# Designing a minibinder against CdiI

The target was the ribonuclease toxin immunity protein CdiI from Achromobacter.

Target sequence: MKEIFGQPYGTSDELWVVKAYFEFMYKDGYFFDAMKNISKKWGFSTDTVSCSFPDKNSLFKESHFDGVEFSFGAYPSDEVVVVSESACLEIAKLACMRYVELHPDCSEKINAVIEKLELGLSG

Starting binder sequence: MPKLVFIFIRGGKIKKFYLNSRIDVKTIKKIARKLVEEEFGEEFAELAVEAFMKILANLVENEPDPDSEEFKKFVEKKLKEFVKDLKEEFR

The predicted pose of the binder on its target:
């Protein structure tokens, strides 16, 4: 059984929604696609989980937030957390480290992903 | 390489698709749901959102540059127009 963060998440884990996002992207085979979008500050979502970045130029006030929004489930009963870009980067890097543990032959590819994440979210 | 994925309802099932581009389909769906619920209530909102998501899928499929800021603004404008058109049909 291969899992990035595993389940169940503890009720005291205030970042469980973010961890669930990367877990589901891994299980669905889109781990690298999700990381590529996150490094560009673009959203990448499925019917189960979402990652959304703000857009202050949007016509909709719902896009005018600060940080990075993660969700689990479907509106209006979804669980939503907004985290800082630095927290998003930290958890994405943890997911990458776990990915290498599960897939040692991907260490060079993961290093490139981490570099892009640091460039995209450091700034 | 086809990286454009949409969520469609087909035969009572939701097909899972991932959007590997600038348009955040789930955020647009959430905003559409919210706007329609405010005007027409929950039951009608589900049907109306399904209709808009089909419009969105067609717009993206026919767009040569779906990652452009201009296209993102166009999609947002289309959502506003969709809600406005619904108000006119039911008022």
């Amino acid at each position: 059984m291969k899992e990035i963060f595993g389940q169940p998440y503890g009720t005291s884990d205030e970042l469980w929604v973010v961890k669930a996002y990367f877990e589901f992207m891994y299980k669905d085979g889109y781990f690298f696609d999700a990381m590529k979008n996150i490094s560009k500050k673009w959203g990448f979502s499925t019917d189960t989980v979402s990652c959304s970045f703000p857009d202050k130029n949007s016509l909709f006030k719902e896009s005018h937030f600060d940080g990075v929004e993660f969700s689990f489930g479907a509106y209006p009963s979804d669980e939503v957390v907004v985290v800082s870009e630095s927290a998003c980067l930290e958890i994405a890097k943890l997911a990458c480290m776990r990915y290498v543990e599960l897939h040692p032959d991907c260490s060079e590819k993961i290093n490139a992903v981490i570099e892009k994440l640091e460039l995209g979210l450091s700034g | 390489m086809p990286k454009l994925v949409f969520i469609f309802i087909r035969g009572g099932k939701i097909k899972k698709f991932y959007l590997n581009s600038r348009i955040d389909v789930k955020t647009i769906k959430k905003i559409a749901r919210k706007l329609v619920e405010e005007e027409f209530g929950e039951e009608f909102a589900e049907l109306a959102v399904e209709a808009f998501m089909k419009i969105l899928a067609n717009l993206v499929e026919n767009e040569p540059d779906p990652d452009s800021e201009e296209f993102k603004k166009f999609v947002e404008k289309k959502l506003k127009e969709f809600v406005k058109d619904l108000k006119e049909e039911f008022r």

All structures and binding outcomes described here were predicted by a model, not measured in experiments.

## Step 1: D24S

With D24S in the binder loop before helix 1, predicted binding was weaker. D24 had hydrogen bonded to target strand residues S45 and S52, whereas serine only grazed them, probably because it was too short to reach their hydroxyls. Binder K26 also traded a hydrogen bond to the target backbone at T46 for one at T48, and binder K30 lost its salt bridge to target E69. The starting sequence remained the working design.

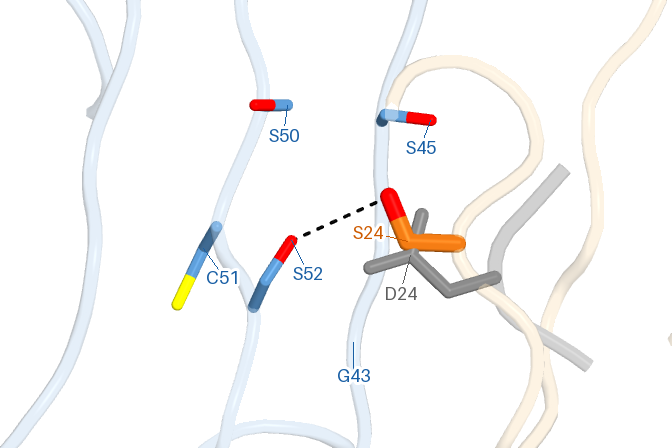
D24S beside target S45, S50 and S52, with the old side chain in gray, the new one in orange and target residues in blue. In every panel, a dashed line is a polar contact in that particular model; some don't hold up in repeat predictions, and the text doesn't count them.

## Step 2: D67E, L79M and K80R

The loop substitution D67E, together with L79M and K80R in helix 3, was predicted to diminish binding. Binder positions 67 and 79 still rested against target W42 and F60, respectively. K80 had lain across target L59 and F60, while arginine kept to L59, hydrogen bonding to its backbone and leaving the aromatic ring. That departure may have been costly, although binder K26 also lost its bond to target T46. None of the substitutions was kept.

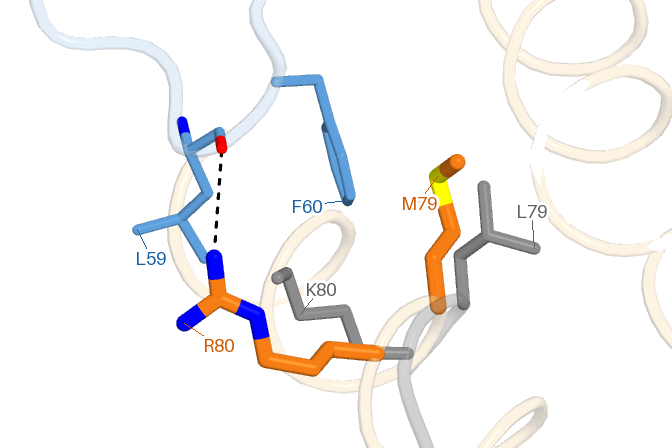
K80R and L79M with target L59 and F60.

## Step 3: K16R, R22N and K72V

Combining K16R in strand 2, R22N in a loop and K72V in helix 3 made the design far less likely to bind, by the model. It could not be placed reliably on the target, so only the old contacts offered clues. K16 had skimmed target D47, R22 had leaned on target W42, and K72 had formed a salt bridge with target D55. Valine cannot pair with a charge, and asparagine covers less of a tryptophan ring than arginine, so either could have contributed. The working design stayed as it was.

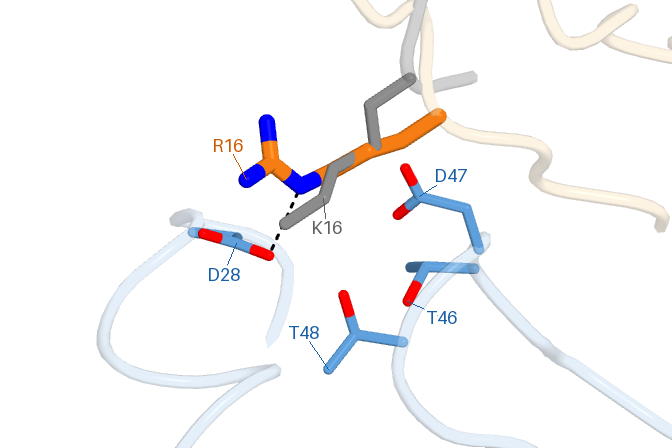
K16R with target D28, T46, D47 and T48.

## Step 4: K26R, E37R and E76W

A variant with K26R and E37R in helix 1 and E76W in helix 3 was predicted to bind far more weakly, and was dropped. No dependable complex emerged. E37 had only brushed target Y75, but K26 had hydrogen bonded to the target backbone at T46, D47 and G73, and E76 to target S58 and the backbone of L59. Such bonds demand precise geometry, which the broader tip of arginine or the bulk of tryptophan may have disrupted.

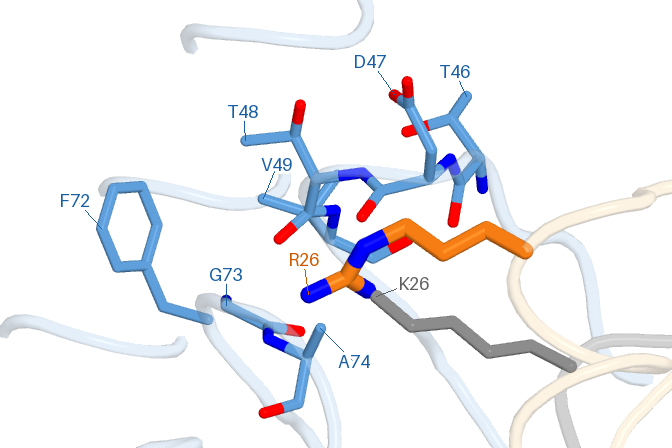
K26R laid onto the earlier design's pose, near target T46, D47, T48 and G73.

## Step 5: T27K

T27K in helix 1 was predicted to boost binding. Threonine had hydrogen bonded to target S52. The longer lysine instead lay along target E62, bonded to its backbone and formed a salt bridge with target E69, suggesting that this acidic patch suited a positive charge with reach. Binder K30 gave up its own bridge to target E69, and binder K26 lost its bond to target T46, but the exchange was favorable overall. This variant became the working design.

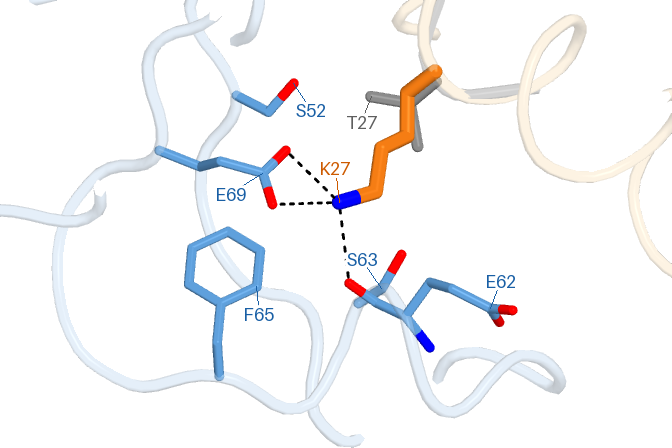
T27K among target S52, E62, S63, F65 and E69.

## Step 6: Y18H, R22E and L79D

Predicted binding was far weaker after Y18H in strand 2, R22E in the following loop and L79D in helix 3. The model found no convincing arrangement of the two proteins. Previously, Y18 had nestled against target Y30, F44, S45 and T46, R22 against target W42, and L79 against target F60. Carboxylates are poor partners for aromatic faces and costly to bury, and histidine offers less surface than tyrosine, so any of these contacts might have suffered. The set was discarded.

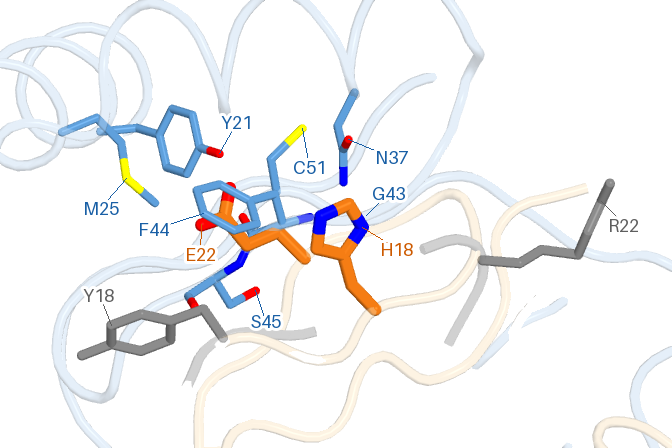
Y18H and R22E laid onto the earlier design's pose, with target residues including N37, F44 and S45.

## Step 7: I9V, D24P and K77Y

I9V in strand 1, D24P in the loop and K77Y in helix 3 left predicted binding about the same. Position 9 had no lasting target contact, and position 77 remained at the fringe of target L59. Proline gave up the aspartate's hydrogen bonds and sat against target G43 and S52, while binder V25 and K26 gained backbone hydrogen bonds with target S45. These may have supplied compensation that D24S lacked. Binder Y18 also lost contact with target Y30. The substitutions were not carried forward.

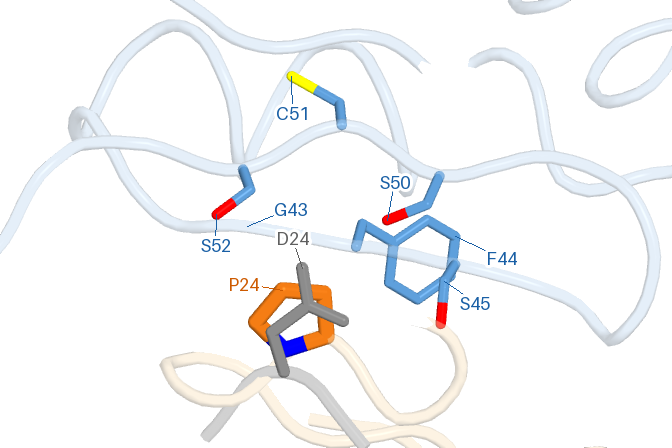
D24P beside target G43, S45 and S52.

## Step 8: Y18N, R22Y and I31W

The model rated the design less likely to bind with Y18N, R22Y and I31W. Asparagine on strand 2 lost the tyrosine's contacts around target Y30 and F44, and Y22 in the loop scarcely reached target W42. In helix 1, W31 retained target F60 and E62 and added S63, but binder K27 lost its hold on target E62, perhaps through crowding. The individual effects could not be separated, and the working design was unchanged.

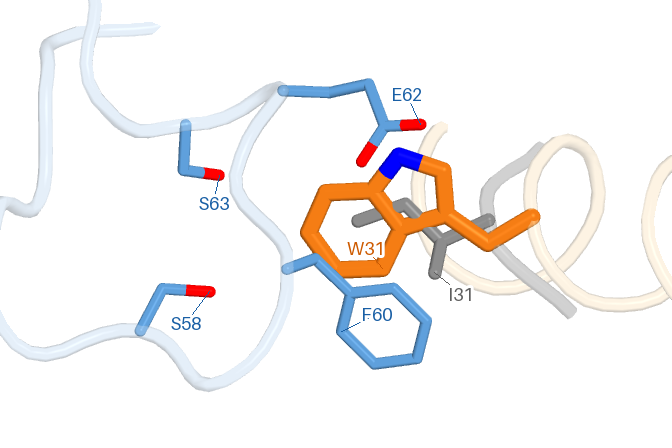
I31W with target S58, F60, E62 and S63.

## Step 9: S21A

The loop substitution S21A made no appreciable difference to predicted binding. Serine and alanine both made only glancing contact with target N37, W42 and G43, so the hydroxyl appeared to contribute little. S21 stayed in the working design.

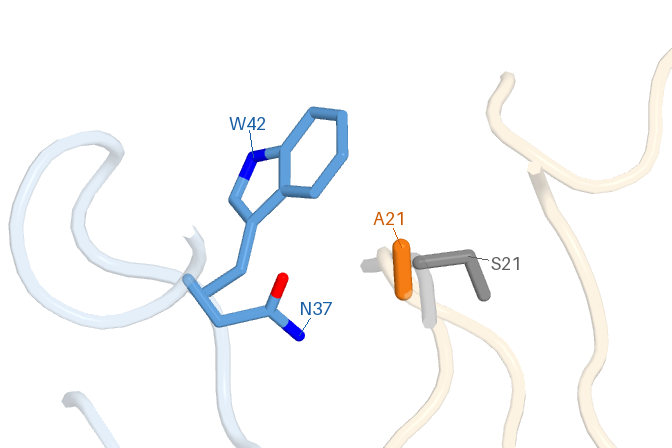
S21A near target N37 and W42.

## Step 10: K30G, I31K and L79D

K30G and I31K in helix 1, with L79D in helix 3, were predicted to diminish binding sharply and were not kept. The variant had no trustworthy bound structure. K30 had rested on target Y75 and paired with target D78, and glycine both removed that side chain and risked loosening the helix. I31 and L79 had both met target F60, so charges there probably spoiled a hydrophobic seat for its ring. L79D had also figured in the large loss of step 6, though again in company.

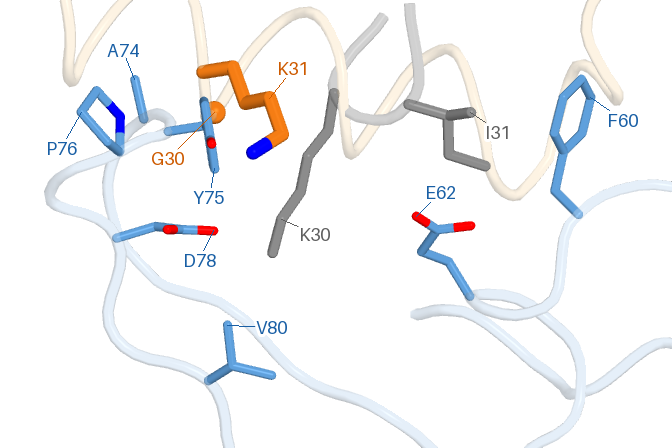
I31K and K30G laid onto the earlier design's pose, with target F60, E62, Y75 and D78.

## Step 11: F8R, S21G and D24N

With F8R in strand 1 and S21G and D24N in the loop, the binder was predicted to bind more tightly. N24 kept the hydrogen bond to target S45 and replaced the one to S52 with one to the backbone of C51. Unlike aspartate, asparagine can donate as well as accept hydrogen bonds, which may have suited this strand. Binder K26 gained contact with target T48 and V49, while binder Y18 slipped off target F44. R8 had no steady partner and G21 stayed peripheral, but indirect contributions remained possible. All three entered the working design.

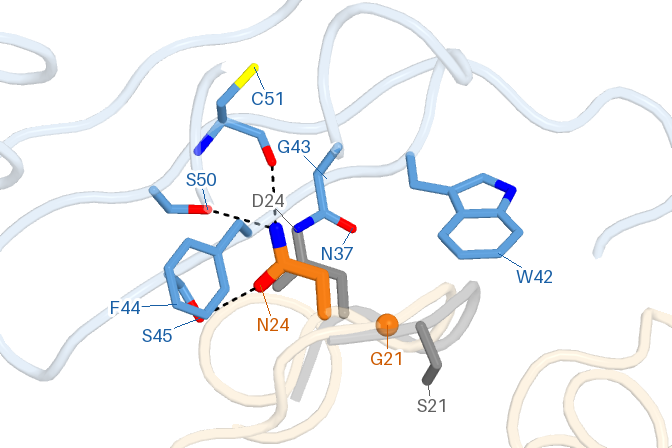
D24N and S21G with target N37, W42, S45 and C51.

## Step 12: M1N, E69K and K77E

Predicted binding held level with M1N at the binder's amino terminus and E69K and K77E in its helix 3. Binder positions 1 and 69 made no persistent target contact before or after, and position 77 still only brushed target L59. Binder N20 picked up contact with target S45 without evident benefit. The charge reversals were probably too peripheral to matter, and the set was left behind.

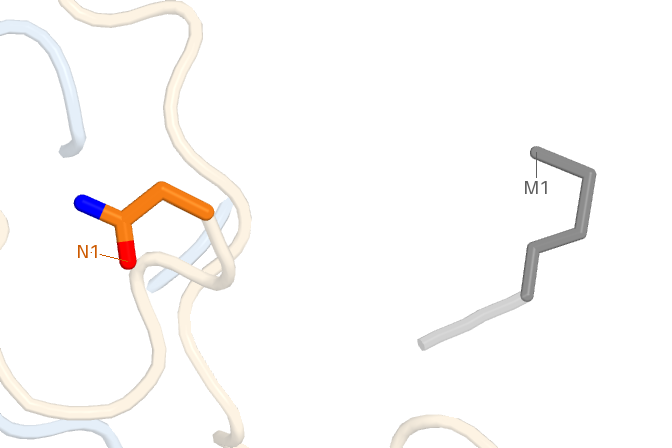
M1N with the old binder laid onto the new pose and no target residue near enough to draw.

## Step 13: F6I, I7V and M53L

Predicted binding was stronger after F6I and I7V in strand 1 and M53L in helix 2. None of these positions engaged the target steadily in either design, so direct contacts did not explain the gain. Elsewhere, binder M1 settled against target Y30, and binder Y18 hydrogen bonded to Y30 and regained target F44. Binder N24 lost its bond to target C51, and binder K26 its contact with target S45. Repacking within the binder may have presented strand 2 more favorably. This became the working design.

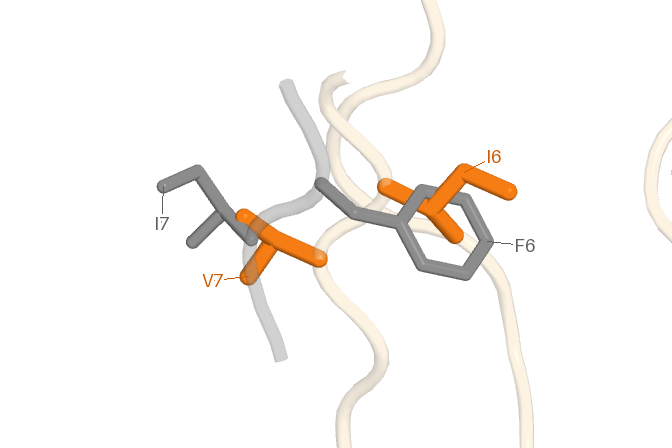
F6I and I7V, with no target residue near enough to draw.

## Step 14: L19D, N24H and K73L

L19D in strand 2, N24H in the loop and K73L in helix 3 gave a design predicted to bind more weakly. N24 had hydrogen bonded to target S45 and S50. Histidine kept the S45 bond, bonded to the target backbone at W42 and G43, and spread over neighboring residues. L73 exchanged the lysine's hydrogen bond to the backbone of target N57 for contact with L59, while position 19 remained marginal. Binder M1, Y18 and N20 lost interactions with target Y30, F44 and D33, respectively, which may have outweighed the histidine's new contacts. The variant was set aside.

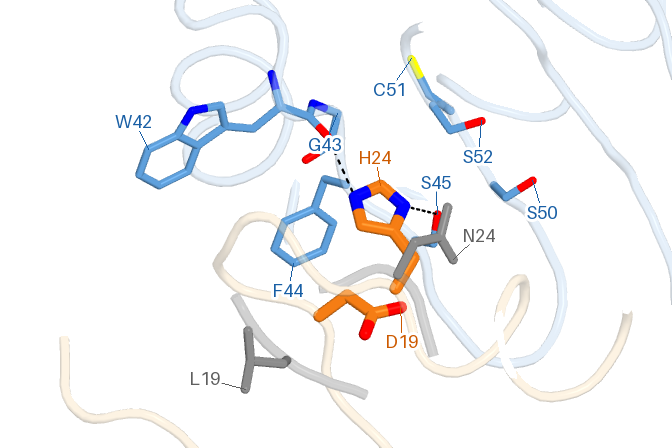
N24H and L19D with target W42, G43, F44, S45 and S52.

## Step 15: E76R

On its own, E76R in helix 3 made binding far less likely, by the model, and left no reliable placement. E76 had sat close to the like charge of target D55, but it had also hydrogen bonded to target S58 and the backbone of L59 and lain against F60. Its carboxylate probably served as an acceptor for this loop, a role that arginine could not fill, nor tryptophan in step 4. E76 was retained.

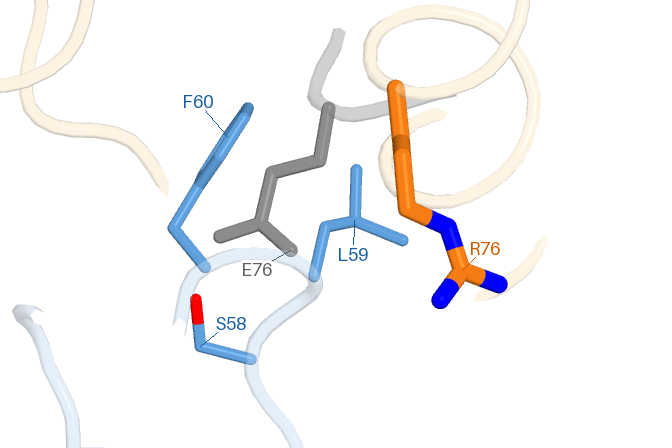
E76R with target S58, L59 and F60.

## Step 16: K80W

K80W in helix 3 left predicted binding essentially unchanged and was not adopted. Lysine had contacted target L59 and F60, and tryptophan kept only F60. Arginine had kept only L59 in the less favorable variant of step 2, which hinted that F60 was the more useful partner.

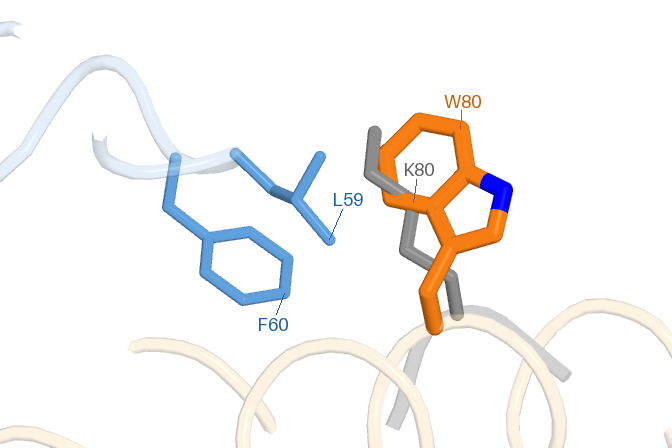
K80W with target L59 and F60.

## The final design

The best design came from step 13 and carried F6I, I7V, F8R, S21G, D24N, T27K and M53L. It was predicted to bind far more tightly than the start, with a confidently modelled interface.

Final binder sequence: MPKLVIVRIRGGKIKKFYLNGRINVKKIKKIARKLVEEEFGEEFAELAVEAFLKILANLVENEPDPDSEEFKKFVEKKLKEFVKDLKEEFR

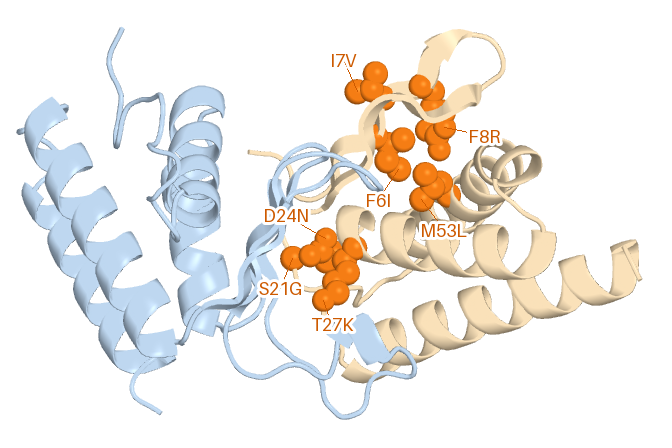
The whole final complex, with the target in pale blue, the binder in pale orange and side chains that differ from the start as orange spheres.

## What the predictions favored against CdiI

The clearest evidence came from single substitutions. The predictions favored a long, positive side chain at binder position 27, reaching target E62 and E69, and a glutamate at position 76 to hydrogen bond with target S58 and L59. At position 24, aspartate did better than serine, and asparagine belonged to an improved combination. Hydrogen bonding from this region to target S45 appeared useful, though it was not sufficient in the histidine variant.

Combined substitutions and modelled contacts supported the rest less firmly. Target F60 was seated on hydrophobic binder residues I31, L35 and L79, bordered by K80. Binder Y18 supplied an aromatic ring for target Y30 and F44, and binder R22 a long, positive side chain for target W42. Binder lysines 26, 30 and 72 met the target's G73 backbone, D78 and D55, respectively. Conservative hydrophobic changes away from the interface also helped as a group.

The predictions disfavored reversing the charge of binder E76, despite its acidic neighbor. They also went against combinations that placed charges at positions 31 or 79, shrank Y18 or replaced R22, all of which faced aromatic residues on the target.